User: Which surface of threonine--tRNA ligase does this nanobody cover?

Target: MIHRAILGSVERMLAILAENYAGKWPFWLSPFQVMVIPTGASTEDYAKEVQRIIHEHGFMVDVDTDQGTTFSKKIRKAQLAQYNFILVVGDREKQNSTVNIRTRDSKQHGERSLTELVSRLSELCESRVRNAEEVF

Starting nanobody: QVQLQESGGGLVQAGGSLRLSCAASGSINSNPVMGWYRQAPGKQREFVAISSRSLPTLAGSVKGRFTISRDNAKNTVYLQMNSLEPEDTAVYYCNVVQRGETYWGQGTQVTVSA

A model of the two together, with the target as the first chain:
Amino acid sequence: MIHRAILGSVERMLAILAENYAGKWPFWLSPFQVMVIPTGASTEDYAKEVQRIIHEHGFMVDVDTDQGTTFSKKIRKAQLAQYNFILVVGDREKQNSTVNIRTRDSKQHGERSLTELVSRLSELCESRVRNAEEVF
Amino acid sequence: QVQLQESGGGLVQAGGSLRLSCAASGSINSNPVMGWYRQAPGKQREFVAISSRSLPTLAGSVKGRFTISRDNAKNTVYLQMNSLEPEDTAVYYCNVVQRGETYWGQGTQVTVSA
Repeated sequence: MIHRAILGSVERMLAILAENYAGKWPFWLSPFQVMVIPTGASTEDYAKEVQRIIHEHGFMVDVDTDQGTTFSKKIRKAQLAQYNFILVVGDREKQNSTVNIRTRDSKQHGERSLTELVSRLSELCESRVRNAEEVF
Repeated sequence: QVQLQESGGGLVQAGGSLRLSCAASGSINSNPVMGWYRQAPGKQREFVAISSRSLPTLAGSVKGRFTISRDNAKNTVYLQMNSLEPEDTAVYYCNVVQRGETYWGQGTQVTVSA
């Protein structure tokens, strides 16, 4: 005889949402909204600064400064983990106080100032769009 | 159409204070994201501060010395700069971003003498 466990209301809702989205959460619901990735050691301090700025504006954001992985591996790892937006910061972005924006689906939206980034991410959360990565 | 006007720049001795203002006019959303940037001679424009509906954010290099505040009734953001250092010498620019468009002010000069 096989019995299925009955989940509590919160756990059942989370399981339904996770199954419905197949782990690809819409941005406004995502526990993995933003990942910041430096291109090398010289931009790690800026990447941490960007992570702090975005975190202070209320977004779920991480930074990957792992010394044991290449830049390409960091990108692939963040995409597999389903981070909605991946912010690449190299020397150019550090000098210009900008980020270069990619998505979990490998779309590229180009370089944006920190003000532009915060403004657009806020709009995408408030509007609760399902396709934030496409319409950024 | 949005217009930005910065004011409050000037010459000040190291250790002194200045308060910059950025007034936005025209077709302004109720809670636009506004920022401060600065450009020192021979350098690129760098981030100083962002004001949004949530918490304000300051660049690490000025945190603890600068504060940013906002008067939504006047669509004005303020940058209070304390304990100024010669390295803070720059043209300070305000921007606002709304509906996918970015607007910049003309800048205001801040000069900090030793």

Model: A mostly helical patch, spanning target residues Glu49 to His57 and Leu114 to Glu126, which meets both CDR loops and framework. Numbering is sequential along each chain, not an antibody scheme. All structures and binding changes here are computed, not measured.

User: In the first round, do alanine in place of Pro32 and asparagine in place of Arg99 push the nanobody's affinity up or down?

Model: Up, by prediction, so this becomes the incumbent, the design to build on. Position 32 in CDR1 has no steady contact either way. In CDR3, Asn99 only grazes target Glu123, where Arg99 made a backbone hydrogen bond, and Val97 loses its bond to target Ser119. These contacts don't explain the gain.

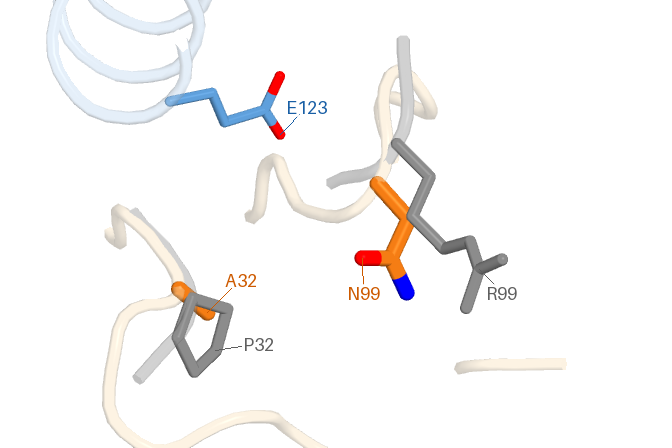
Ala32 and Asn99 with target Glu123, showing old side chains in gray, new ones in orange and target residues in blue. In every panel, a dashed line is a polar contact in that particular model; only those that persist from model to model count as bonds in the text.

User: What is the impact of asparagine in place of Leu58 and serine in place of Gly100?

Model: Predicted binding is essentially unaffected, and the incumbent stays. Position 58 in CDR2 still bonds to target Arg52 through its backbone, while Ser100 only skims the target. Binder Lys63 loses its salt bridge to target Glu56.

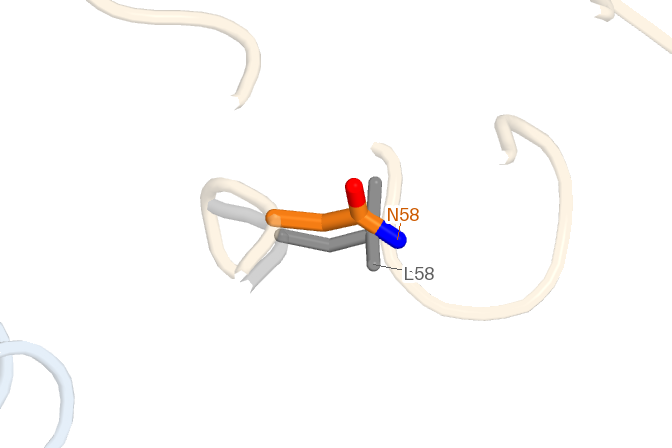
Asparagine in place of Leu58.

User: Is binding gained or reduced with aspartate in place of Ser52?

Model: Neither, in the model, so it isn't kept. This CDR2 residue still rests against target His57, adding contact with Val118 and a hydrogen bond to Ser122. Binder Val33 loses its own contact with Val118, perhaps offsetting that.

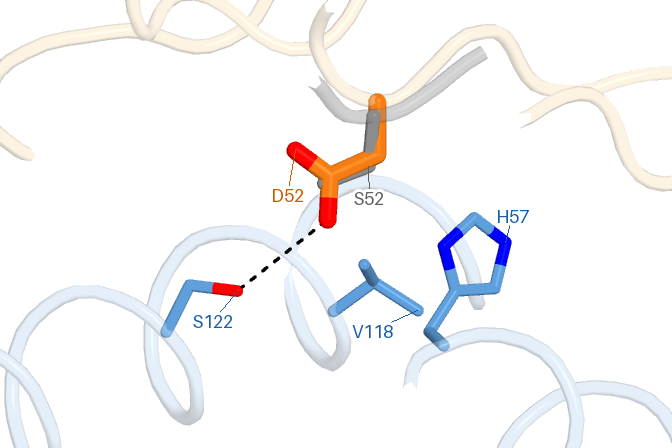
Asp52 with target His57, Val118 and Ser122.

User: Up, down or flat: binding with phenylalanine in place of Asn95 and isoleucine in place of Thr102?

Model: Far down, by prediction. In the incumbent, these CDR3 residues hydrogen-bond to target Thr115 and Glu116 respectively. Neither hydrophobic side chain can do that, a plausible cause, but the variant cannot be placed reliably and neither replacement can be singled out.

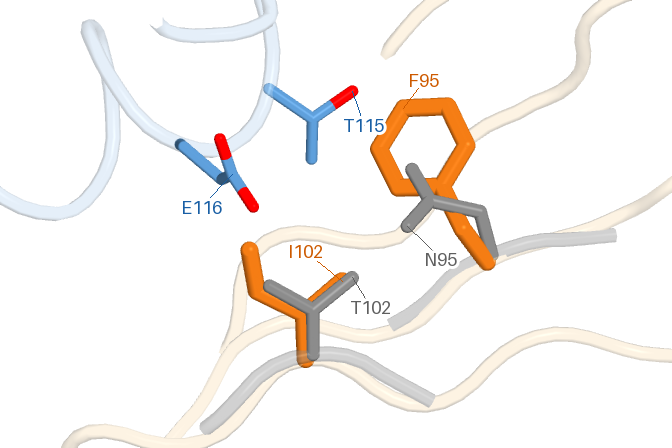
Phe95 and Ile102 laid onto the earlier pose, with target Thr115 and Glu116.

User: Rate isoleucine in place of Val33 with lysine in place of Ser52: helps, hurts or neutral?

Model: Neutral, as modelled, so neither carries forward. Ile33 in CDR1 covers target Thr115, Val118 and Ser119 as valine does. Lys52 adds a hydrogen bond to target Ser122, while binder Thr57 loses one to target Glu56.

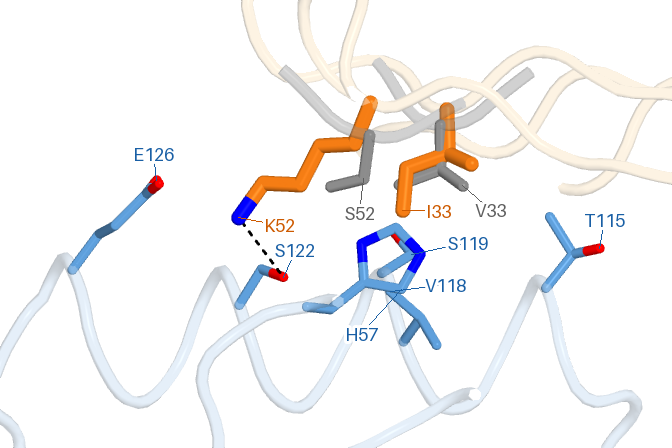
Ile33 and Lys52 with target His57, Thr115, Val118, Ser119 and Ser122.

User: Tell me what threonine in place of Pro56 does to affinity.

Model: It raises predicted affinity, giving a new incumbent. Proline brushes target Glu56; threonine brushes both Glu56 and His57, while binder Thr57 stops packing against that histidine. With contacts so light, the benefit may come from freeing the CDR2 backbone from proline's ring.

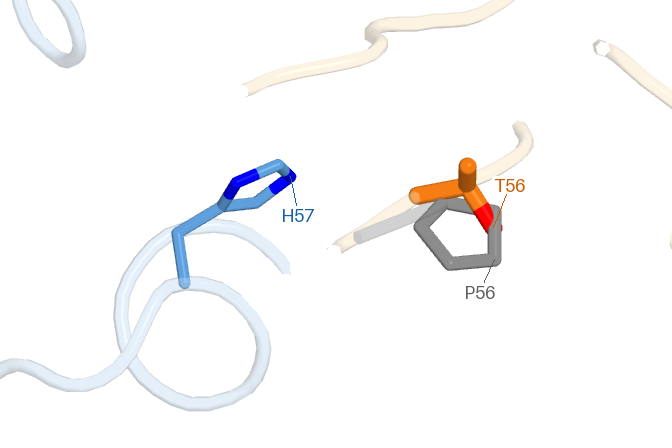
Thr56 with target His57.

User: Do asparagine in place of Ile50 and histidine in place of Asn95 push affinity up or down?

Model: Sharply down, the model says, with no dependable pose. The incumbent's Ile50 lies against target His57 and Leu114, and its Asn95 bonds to target Thr115. Asparagine may be too polar for the first site, or histidine may fit the second poorly.

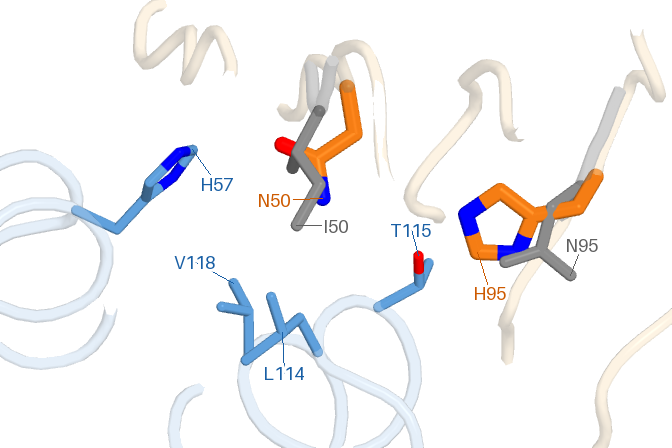
Asn50 and His95 laid onto the earlier pose, with target His57, Leu114, Thr115 and Val118.

User: Identify the impact of glutamate in place of Thr57 and glycine in place of Leu58.

Model: Computed binding strength decreases. Thr57 touches target Ile53 and hydrogen-bonds to Glu56 and His57, whereas glutamate holds no steady contact, possibly repelled by Glu56. Backbone bonds from binder positions 58 and 60 to target Arg52 and Glu49 also disappear, so flexible glycine may loosen this stretch.

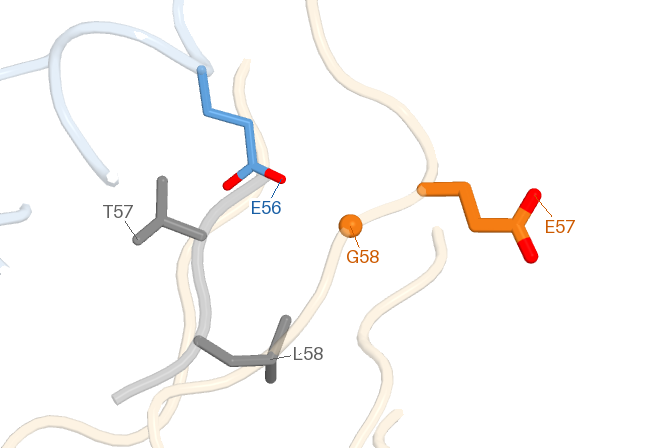
Glu57 and Gly58 with target Glu56, the old binder laid onto the new pose.

User: Is binding gained or reduced with arginine in place of Leu55?

Model: Neither; the prediction is about level. Arginine keeps leucine's contact with target His57 and bonds to the backbone of Glu56, while binder Ser52 gains a bond to that histidine. Such bonds may merely repay the cost of shedding water. The incumbent stands.

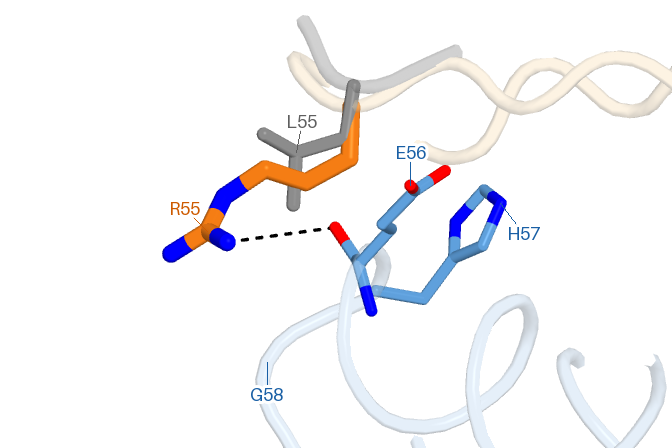
Arg55 with target Glu56, His57 and Gly58.

User: Up, down or flat with valine in place of Ile50 and lysine in place of Thr102?

Model: Down, as computed. The shorter Val50 keeps target His57 but trades Leu114 for Thr115. Lys102 forms a salt bridge with target Glu116 instead of a hydrogen bond, and binder Asn95 stops packing against Thr115. Either replacement could be responsible, despite the new charge pair.

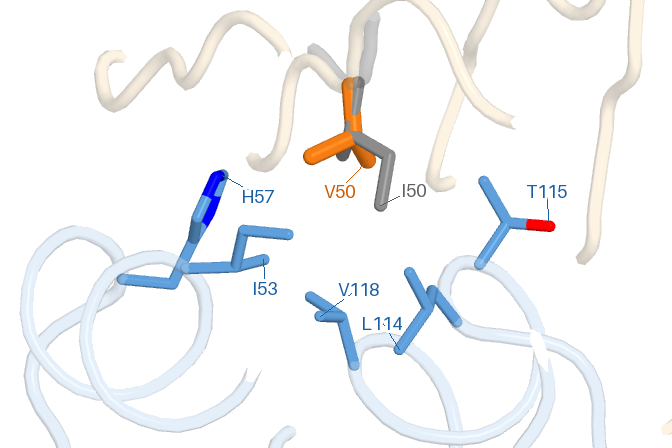
Val50 with target Ile53, His57, Leu114, Thr115 and Val118.

User: Does threonine in place of Val97 help, hurt or make no difference?

Model: It hurts predicted binding. Val97 sits against target Thr115, Glu116 and Ser119, and threonine loses Thr115. The two are similar in shape, which suggests this spot prefers a methyl group to a hydroxyl.

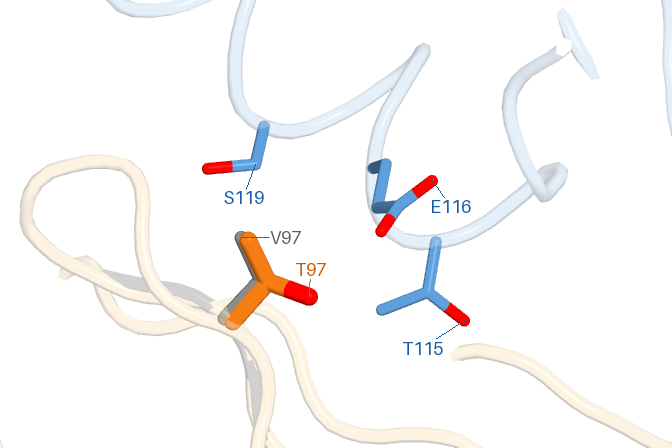
Thr97 with target Thr115, Glu116 and Ser119.

User: What do serine in place of Thr57 and valine in place of Leu58 do to affinity?

Model: They raise it, in the model, and both join the incumbent. Ser57 retains a hydroxyl and the contacts with target Ile53, Glu56 and His57; Val58 retains the backbone bond to target Arg52. Binder Ile50 shifts from target Leu114 to Thr115 and Val118, while binder Lys63 loses its salt bridge and Asn95 its packing. The smaller pair may let CDR2 settle better, though the contacts give no clear cause.

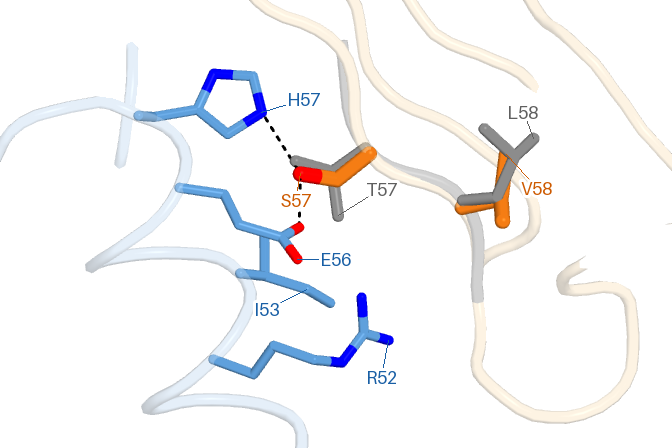
Ser57 and Val58 with target Arg52, Ile53, Glu56 and His57.

User: Would glutamate in place of Thr56 and valine in place of Ala59 move affinity up or down?

Model: Neither direction, it seems from the prediction, so both are dropped. Position 56 remains at the fringe of the interface. Val59 leans on target Glu49, which alanine hardly reaches, without evident benefit.

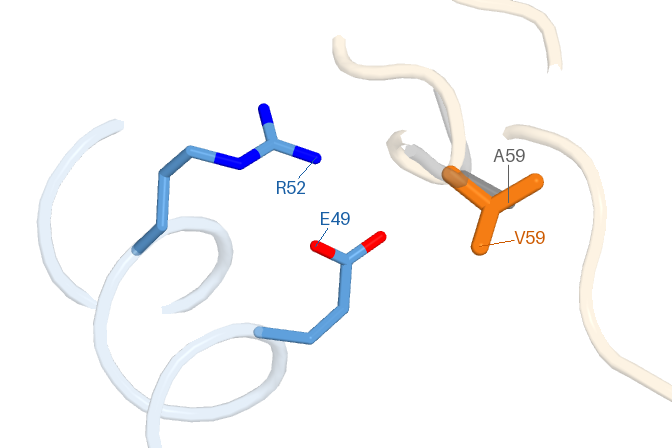
Val59 with target Glu49 and Arg52.

User: How do arginine in place of Ser51 and proline in place of Ser57 affect binding strength?

Model: It is predicted to decrease greatly. Arg51 loses serine's faint contact with target His57. Pro57 lies against target Ile53, Glu56 and His57 but loses both hydrogen bonds, having neither a hydroxyl nor a backbone NH. That probably matters, though arginine's bulk may contribute.

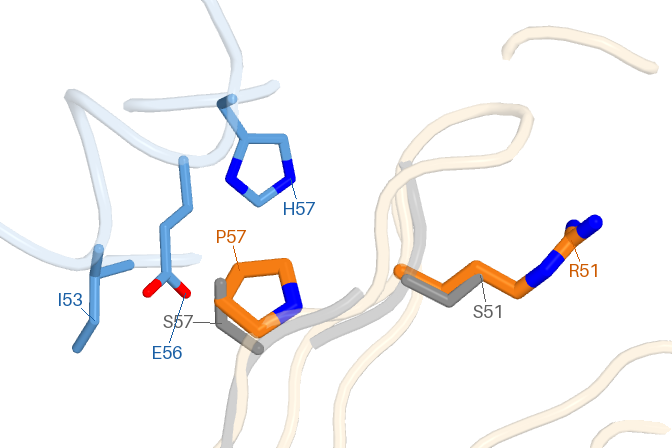
Arg51 and Pro57 with target Ile53, Glu56 and His57.

User: Is binding gained or reduced with lysine in place of Arg53 and glutamine in place of Asn95?

Model: Neither is expected, and the incumbent holds. Lys53 preserves the salt bridge to target Glu126. Gln95 keeps an amide bonded to target Thr115, packs against it and also bonds to Ser113. Both conserve the original chemistry, which may be why they are tolerated.

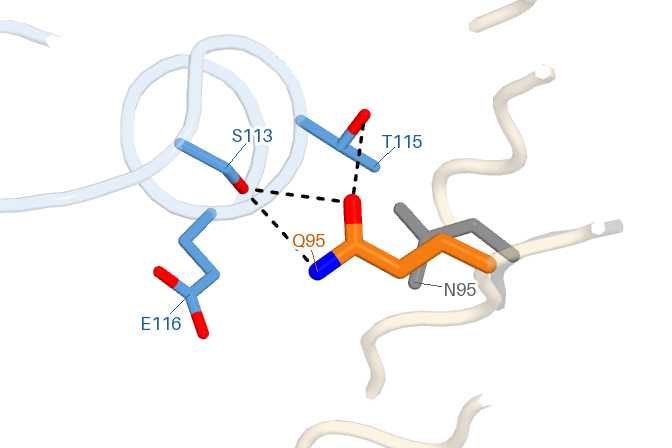
Gln95 with target Ser113, Thr115 and Glu116.

User: Up, down or flat in a round with alanine in place of Val33 and histidine in place of Ser52?

Model: Flat, by prediction, so neither is adopted. Ala33 gives up valine's packing against target Thr115, Val118 and Ser119. His52 now lies against Val118, which serine only grazes, and binder Arg53 gains a bond to target Ser122, possibly compensating.

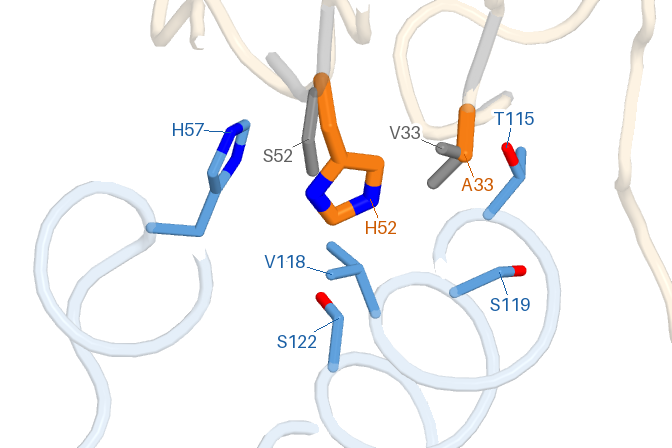
Ala33 and His52 with target His57, Thr115, Val118, Ser119 and Ser122.

User: Which design comes out best overall?

Model: The incumbent carrying Ala32, Thr56, Ser57, Val58 and Asn99. It is predicted to bind far better than the start, with a confidently modelled interface.

Its sequence: QVQLQESGGGLVQAGGSLRLSCAASGSINSNAVMGWYRQAPGKQREFVAISSRSLTSVAGSVKGRFTISRDNAKNTVYLQMNSLEPEDTAVYYCNVVQNGETYWGQGTQVTVSA

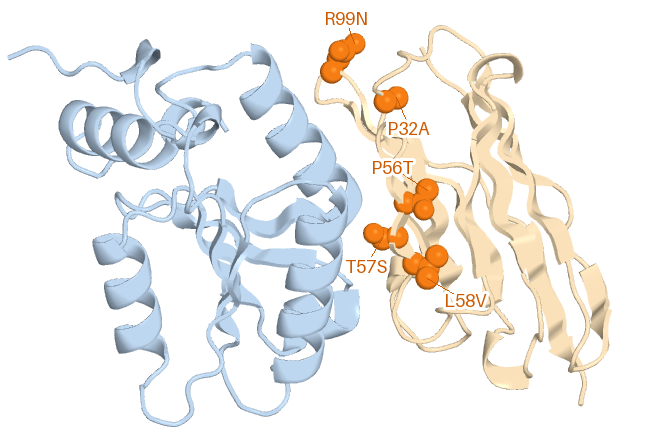
The final complex, with the target pale blue, the binder pale orange and changed side chains as orange spheres.

User: What does this target want from a binder?

Model: Around target Thr115, the predictions favor hydrophobic side chains at binder positions 50 and 97, an amide at 95, and threonine at 102 bonding to target Glu116. On the other helix, they favor a small hydroxyl residue at binder 57, flanked by Thr56 and Val58. Framework Tyr37 and Phe47 also carry contacts, though neither is varied, and a positive charge at binder 53 pairs with target Glu126.

Binder positions 33 and 52 appear tolerant, and extra hydrogen bonds alone bring no reliable predicted gain. The predictions disfavor threonine at 97 and, with the caution that these come from paired replacements, aromatic rings at 95, asparagine or valine at 50, glutamate or proline at 57, and isoleucine or lysine at 102.